The nanobody studied here covered a mixed surface on the MPN domain of the UPF0758 protein Rpic_2712 from Ralstonia pickettii. The patch took in parts of two helices, some strand and several loops, with hydrophobic side chains lying among acidic groups and exposed backbone. Every structure and every effect on binding described here was computed, and none was measured.

Target sequence: TFESAQSVKDFLRLTLGHRPHEVFACFFLDVRHRLIAWEELFRGTLTEARVYPREIAKRALHHNAAAVILAHNHPTGNTEPSESDVILTRELCRALAMLDVIVLDHMIVGRNHVYGFLEHGKM

Starting nanobody: DVQLQASGGGSVQAGGSLRLSCVASQNLNKFVDIGWYRQVPGSQRERVALIRQGVPLYAGSVEGRFTISRDNAKNSIYLQMNNLKPEDSAVYYCRAVNWGSYWGQGTQVTVSS

The two are predicted to dock like this:
């Protein structure tokens, strides 16, 4: 059970922090923010990963999720969000809001650090 | 750790207006949802209006009469309630959501015929 941003960050650092390729993953949460499922949704080459809002929406509806946490790693270890990361996050927020699903946070995972969008006001 | 302070309730004749305010103890950009719920005795709290990640959402019963807004500089959200009806009488609560869910104290709205 994840009750804080830090516990999610700790899990992500251990799970995605050393991956050699970019992985995009989601936590699917119920109305009380309890974990329903964790899925790695996309694996790409270092520069060619694609994230489709339709696919994330399908998985959220499959799990009957009330909220999601987005996560991906940067294999270089740099956790600073790119402009593309910010744009994608905003697109997902809009798309999922129409389905009554909240994007609770987006986490970028590096080797020793995890960046959270919400605490940095990027959402 | 998050505190929400609601105010602006009162008594008004049907057709009148009231404006509710809610001040958060944190910057509003730290919340993914923020808005208003209401409760009449014997019922569950029902959603009235909220701003979900920048998008205002309204219950059908209040759409066109109520307007939610925010002022980030004052860490505040507002609910402008126009053309009030007796069925709008309730205790109104502000709510904010991030990793947790936080409720303000209620403010009573009473609309008389």
């Amino acid at each position: 059970t994840f009750e804080s941003a830090q516990s999610v960050k700790d899990f992500l650092r251990l799970t995605l922090g050393h991956r050699p390729h970019e992985v995009f993953a989601c936590f699917f949460l119920d109305v009380r923010h309890r974990l329903i499922a964790w899925e790695e949704l996309f694996r790409g080459t270092l520069t060619e990963a694609r994230v489709y809002p339709r696919e994330i929406a399908k998985r959220a509806l499959h799990h009957n999720a009330a909220a999601v946490i987005l996560a991906h790693n940067h294999p270089t270890g740099n956790t600073e969000p790119s402009e593309s990361d910010v744009i994608l996050t905003r697109e997902l927020c809009r798309a999922l809001a129409m389905l009554d699903v909240i994007v609770l946070d987006h986490m970028i995972v590096g080797r020793n650090h995890v960046y959270g969008f919400l605490e940095h006001g990027k959402m | 750790d998050v505190q929400l302070q609601a105010s602006g309730g009162g008594s008004v004749q049907a057709g009148g207006s009231l404006r509710l305010s809610c001040v958060a103890s944190q910057n509003l950009n730290k919340f993914v949802d923020i808005g208003w719920y209401r409760q009449v005795p014997g019922s569950q709290r029902e959603r009235v209006a909220l701003i979900r990640q920048g998008v205002p959402l309204y219950a059908g019963s209040v759409e066109g009469r109520f307007t939610i807004s925010r002022d980030n500089a004052k860490n505040s959200i507002y609910l402008q309630m126009n053309n009030l009806k007796p069925e709008d009488s309730a205790v109104y609560y502000c709510r904010a959501v991030n990793w947790g869910s936080y409720w303000g104290q209620g403010t009573q709205v009473t609309v008389s015929s």

Residues are numbered sequentially along each chain, without an antibody numbering scheme. In the starting model, the binder's CDR1 lay against target Ile102, Leu104 and Leu118. Binder Arg47 and Arg52 formed salt bridges with target Asp100, and Trp99 in CDR3 reached the helix near the target's N-terminus. Each mutant was made from the working design, the best so far, and compared with it.

The first mutation, N98Y in CDR3, ranked far worse. Asn98 had only grazed target His33, Leu104 and Leu118, and with tyrosine there the nanobody could not be placed confidently. A lightly touching residue does not necessarily have room to grow, and the ring may have been too bulky.

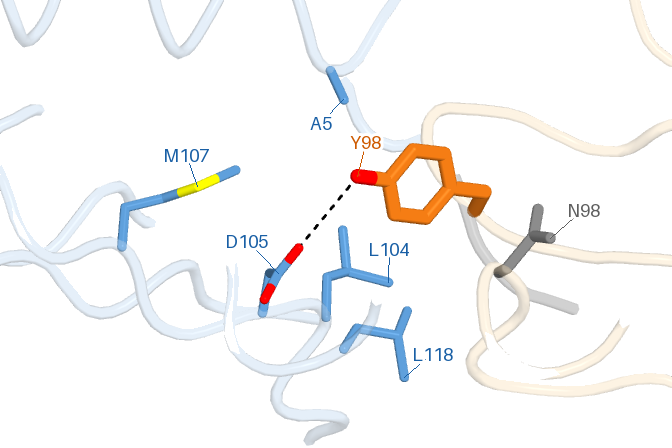
N98Y near target Leu104, Asp105 and Leu118, with the old side chain in gray, the new one in orange and target residues in blue. Each close-up shows one of several predicted models, with close polar atoms joined by dashes; the text counts only contacts that most of the models share.

D33S in CDR1 was predicted to be harmless, with no real gain. Asp33 had rested against target Ile102, which the smaller serine only brushed. Neither that closer contact nor the negative charge seemed essential, but the starting sequence remained the working design.

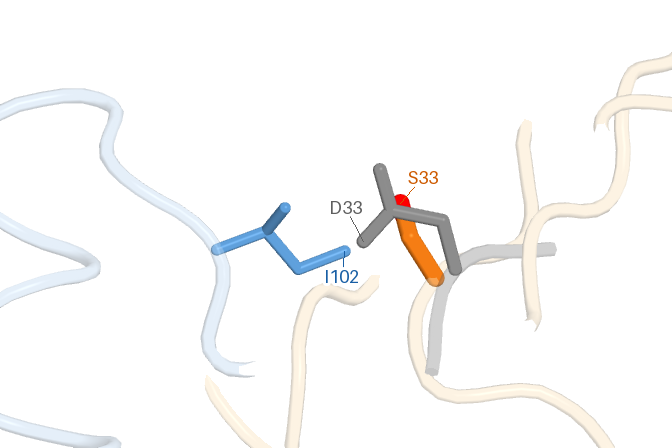
D33S beside target Ile102.

With W99Y in CDR3, the modelled interaction got stronger. Trp99 had lain against target Ser4, Ala5, Val8, Ile69, Leu104, Asp105 and Met107, hydrogen bonding to Asp105 and, through its own backbone, to His33. Tyrosine kept those bonds and traded Ile69 and Met107 for Glu3 and Leu118. Its smaller ring and hydroxyl may have fitted this partly polar site more comfortably. The mutant became the working design.

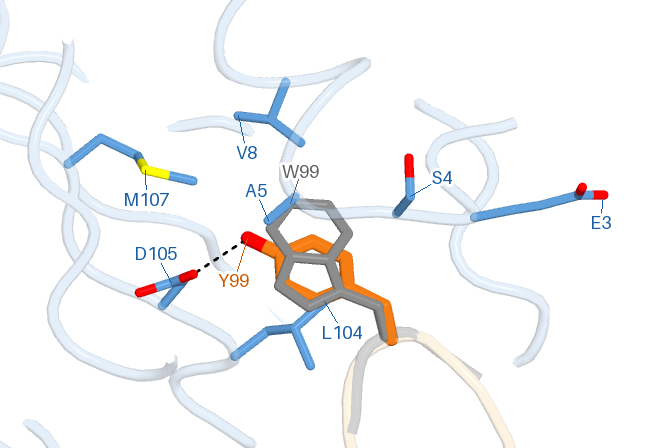
W99Y among target Glu3, Ser4, Ala5, Val8, Leu104, Asp105 and Met107.

Y99K underperformed badly in silico. Tyrosine's packing and hydrogen bonds gave way to a model with no reliable binding position. Lysine might seem a natural partner for target Asp105, but a flexible, charged chain was probably a poor substitute for a flat ring against Ala5, Val8 and Leu104.

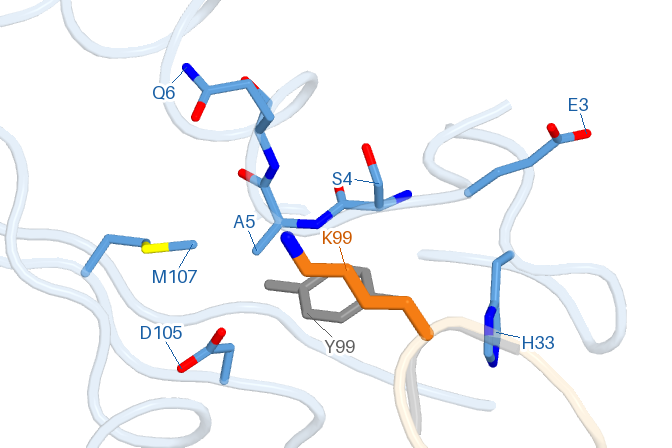
Y99K laid onto the earlier design's pose, near target Glu3, Ala5 and Asp105.

G54W in CDR2 left the ranking essentially unchanged. Glycine had made no steady contact, whereas tryptophan hydrogen bonded to the backbone of target Met123, and neighboring binder Val55 came against target Arg94. The new contacts brought no net benefit, perhaps because losing glycine's flexibility offset them, and the mutation was not kept.

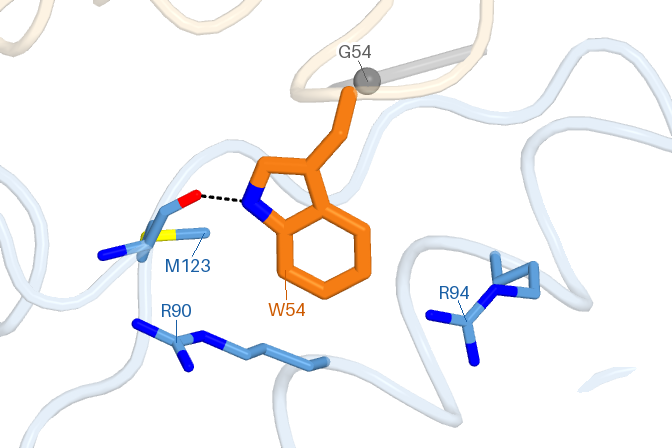
G54W near target Arg90, Arg94 and Met123.

F31L in CDR1 was predicted to weaken binding sharply. Phe31 had made only glancing contact with target Leu118, yet the leucine mutant had no dependable pose. So slight a contact did not explain the loss. The aromatic ring may instead have supported the loop's shape.

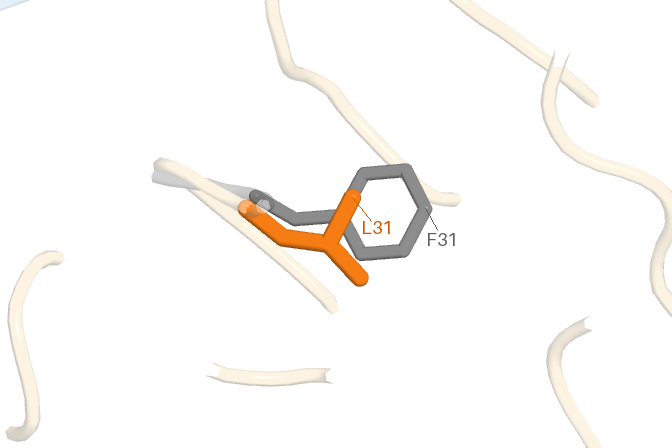
F31L laid onto the earlier design's pose, with no target residue close enough to be drawn.

N98M ranked much worse than the working design. Asparagine's light contacts with target His33, Leu104 and Leu118 again gave way to an uncertain placement. Methionine is flexible and usually suits leucine neighbors, so its failure alongside tyrosine suggested that this position needed a small, polar side chain.

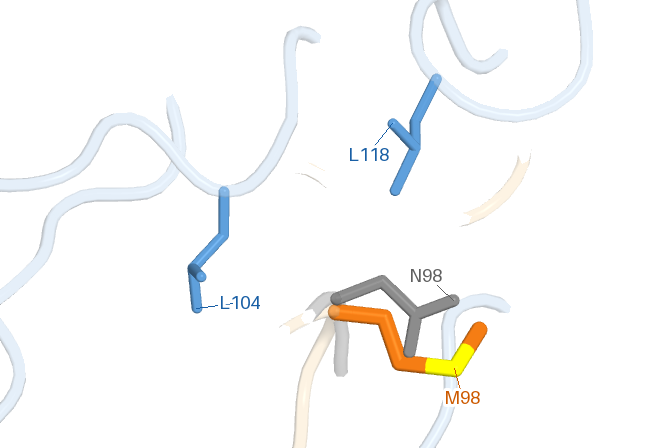
N98M beside target Leu104 and Leu118.

Y99S was predicted to be very harmful, and no convincing complex emerged. Serine retained a hydroxyl, but it was presumably too short to reach where tyrosine's did or to cover the surface from target Ala5 to Leu118.

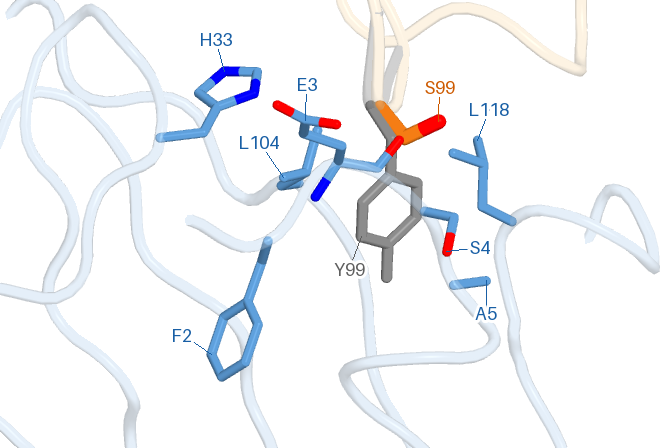
Y99S laid onto the earlier design's pose, near target Ser4, Ala5, His33 and Leu104.

The modelled interaction got weaker with F31P. The faint contact with target Leu118 disappeared, proline found no steady partner, and the nanobody adopted a different pose. As with leucine, the result was consistent with the phenylalanine ring holding CDR1 in shape.

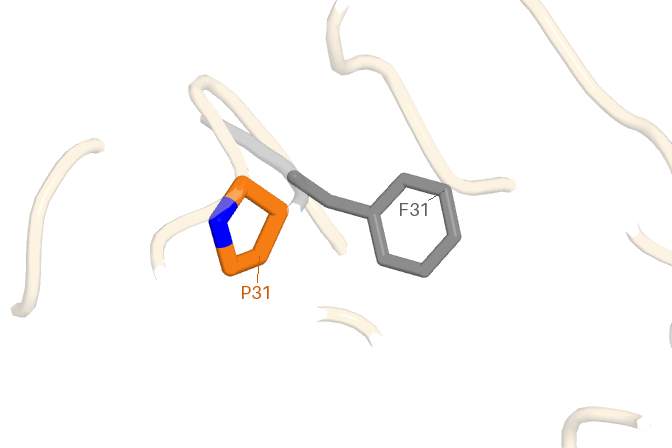
F31P with the old binder laid onto the new pose and no target residue close enough to be drawn.

K30S in CDR1 performed about the same in silico. Lys30 had hydrogen bonded to the backbone of target Glu119, while serine merely skimmed Leu118. That bond appeared dispensable, as exposed bonds competing with water often are. The working design kept its lysine.

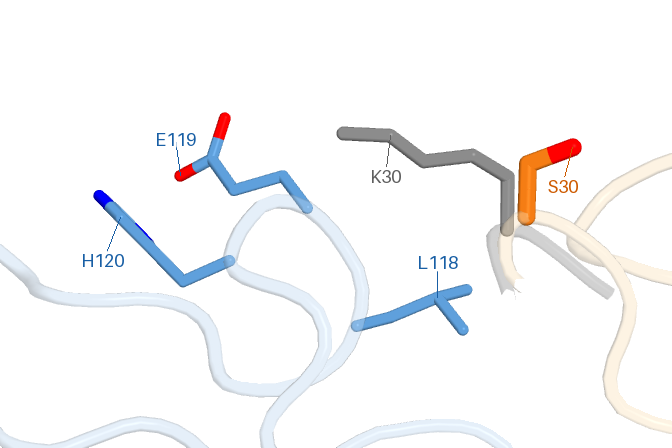
K30S near target Leu118, Glu119 and His120.

Y99H ranked far below the working design. Histidine is aromatic and can hydrogen bond, yet the model lost its well-defined pose. The smaller, more polar ring probably could not both cover the hydrophobic surface and reach target Asp105 as tyrosine had.

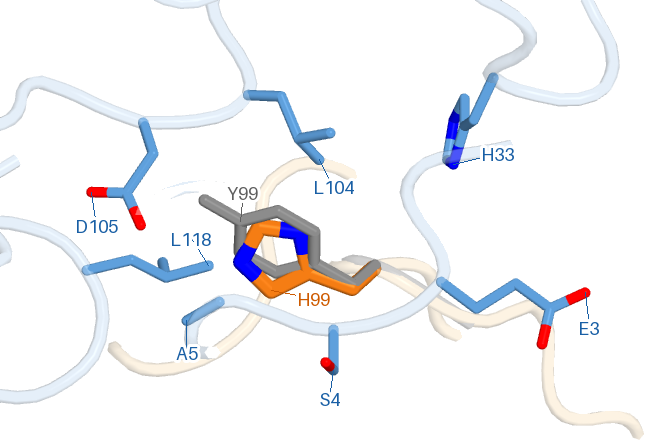
Y99H laid onto the earlier design's pose, near target Ala5, His33, Leu104 and Asp105.

Q53F in CDR2 was predicted to weaken binding greatly. Gln53 had sat against target Cys93 and hydrogen bonded to the backbone of Val103, whereas the phenylalanine mutant could not be positioned with confidence. Its ring offered no hydrogen-bonding group and may also have crowded the site.

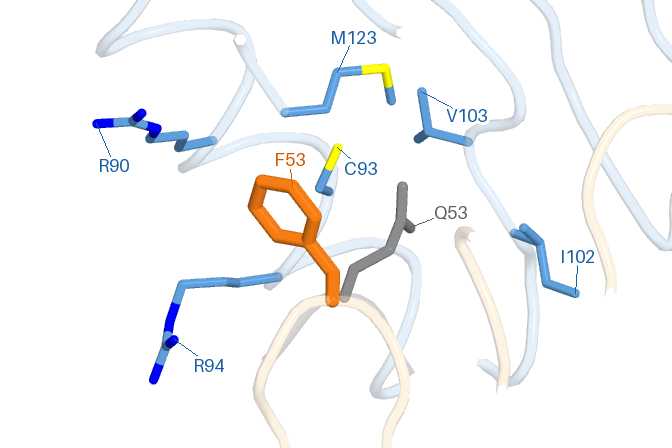
Q53F near target Cys93, Arg94, Ile102 and Val103.

R52E, also in CDR2, underperformed by a wide margin. Arg52 had stretched across target Ala97 and Ile102 and formed a salt bridge with Asp100. With glutamate, no trustworthy pose remained. Reversing the charge likely turned attraction into repulsion, and the shorter chain offered less surface for packing.

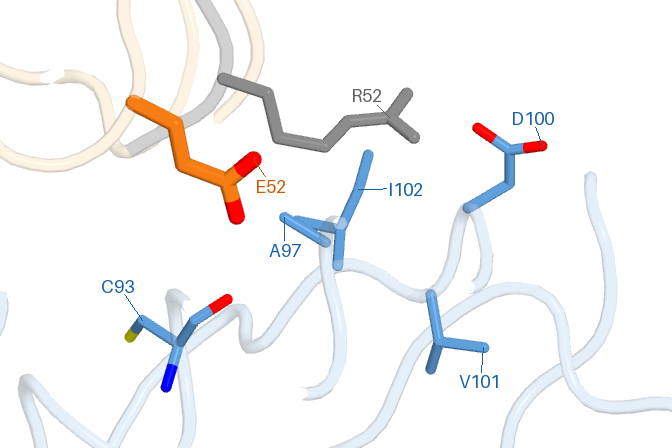
R52E near target Ala97, Asp100 and Ile102.

N29H in CDR1 was predicted to be neutral. Asn29 had lightly touched target Leu118 and Gly121, and histidine settled more closely against Gly121. That apparently added little at the edge of the interface, and the mutation was not carried forward.

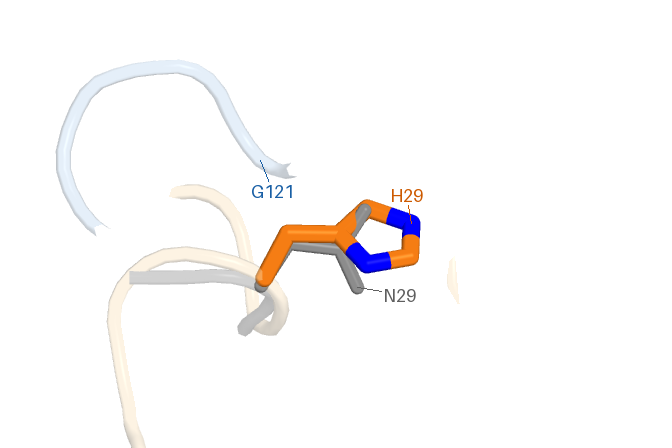
N29H beside target Gly121.

Q53N outperformed the working design by a large margin in silico. Asparagine, a methylene shorter than glutamine, kept the contact with target Cys93 and the hydrogen bond to the Val103 backbone, and it also nestled against Val103. Elsewhere, binder Val32 exchanged target Leu118 for Met123, and binder Val55 met target Arg94. Binder Lys30 lost its bond to Glu119, and Tyr99 lost contact with Leu104. The shorter amide may have drawn CDR2 closer and let the interface settle around it. This mutant, which also carried W99Y, became the working design.

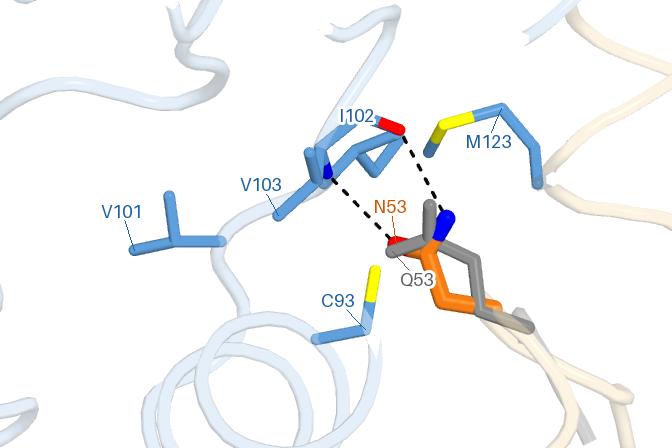
Q53N among target Cys93, Val101, Ile102, Val103 and Met123.

Y99R was predicted to be strongly harmful. Tyr99 had by now been lying against target Ser4, Ala5, Ile69, Asp105 and Leu118, still hydrogen bonded to His33 and Asp105. Arginine left the pose unresolved. As with lysine, a positive charge near Asp105 seemed unable to compensate for the missing ring.

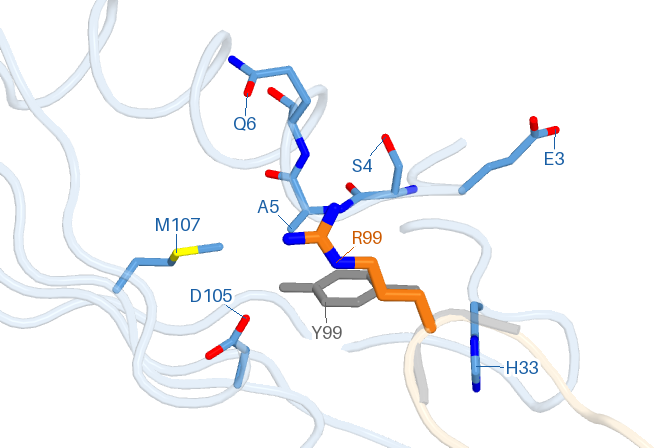
Y99R laid onto the earlier design's pose, near target Glu3, Ala5, His33 and Asp105.

The best design overall combined W99Y and Q53N. It ranked far better than the start and had a confidently predicted interface.

Final nanobody: DVQLQASGGGSVQAGGSLRLSCVASQNLNKFVDIGWYRQVPGSQRERVALIRNGVPLYAGSVEGRFTISRDNAKNSIYLQMNNLKPEDSAVYYCRAVNYGSYWGQGTQVTVSS

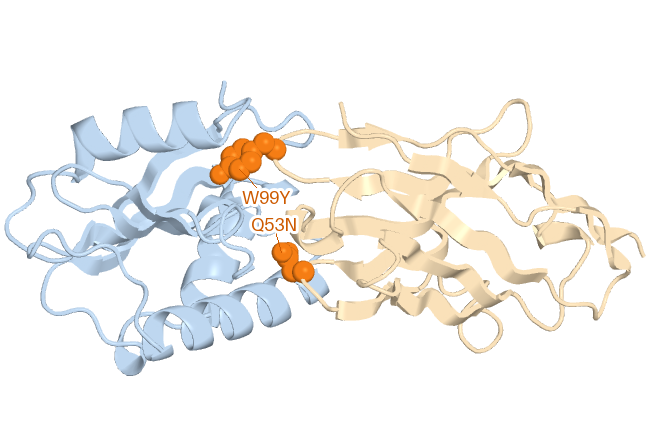
The whole final complex, with the target in pale blue, the binder in pale orange and the side chains that differ from the start as orange spheres.

For this target, the predictions favored a large, uncharged aromatic residue able to hydrogen bond at binder position 99, beside target Ala5 and Asp105. Tyrosine did best and tryptophan was workable, while serine, histidine, lysine and arginine fared badly. At position 53 they favored a short amide bonding to the backbone of target Val103, and disfavored a bulky hydrophobic ring. Position 52 was better as arginine than as an acid, sharing target Asp100 with framework Arg47. Binder Val32 and Val55 supplied further packing, against target Ile102, Leu104 and Met123 and against Arg94 and Ala97 respectively, although neither was varied.

The predictions also favored keeping Phe31 and the small, polar Asn98, despite how little either touched the target. Positions 29, 30, 33 and 54 each tolerated the substitution tried but gained nothing from it. The computed gains came from more compact side chains that preserved existing hydrogen bonds, while added bulk at 53 or 98 and charge at 99 were changes to avoid.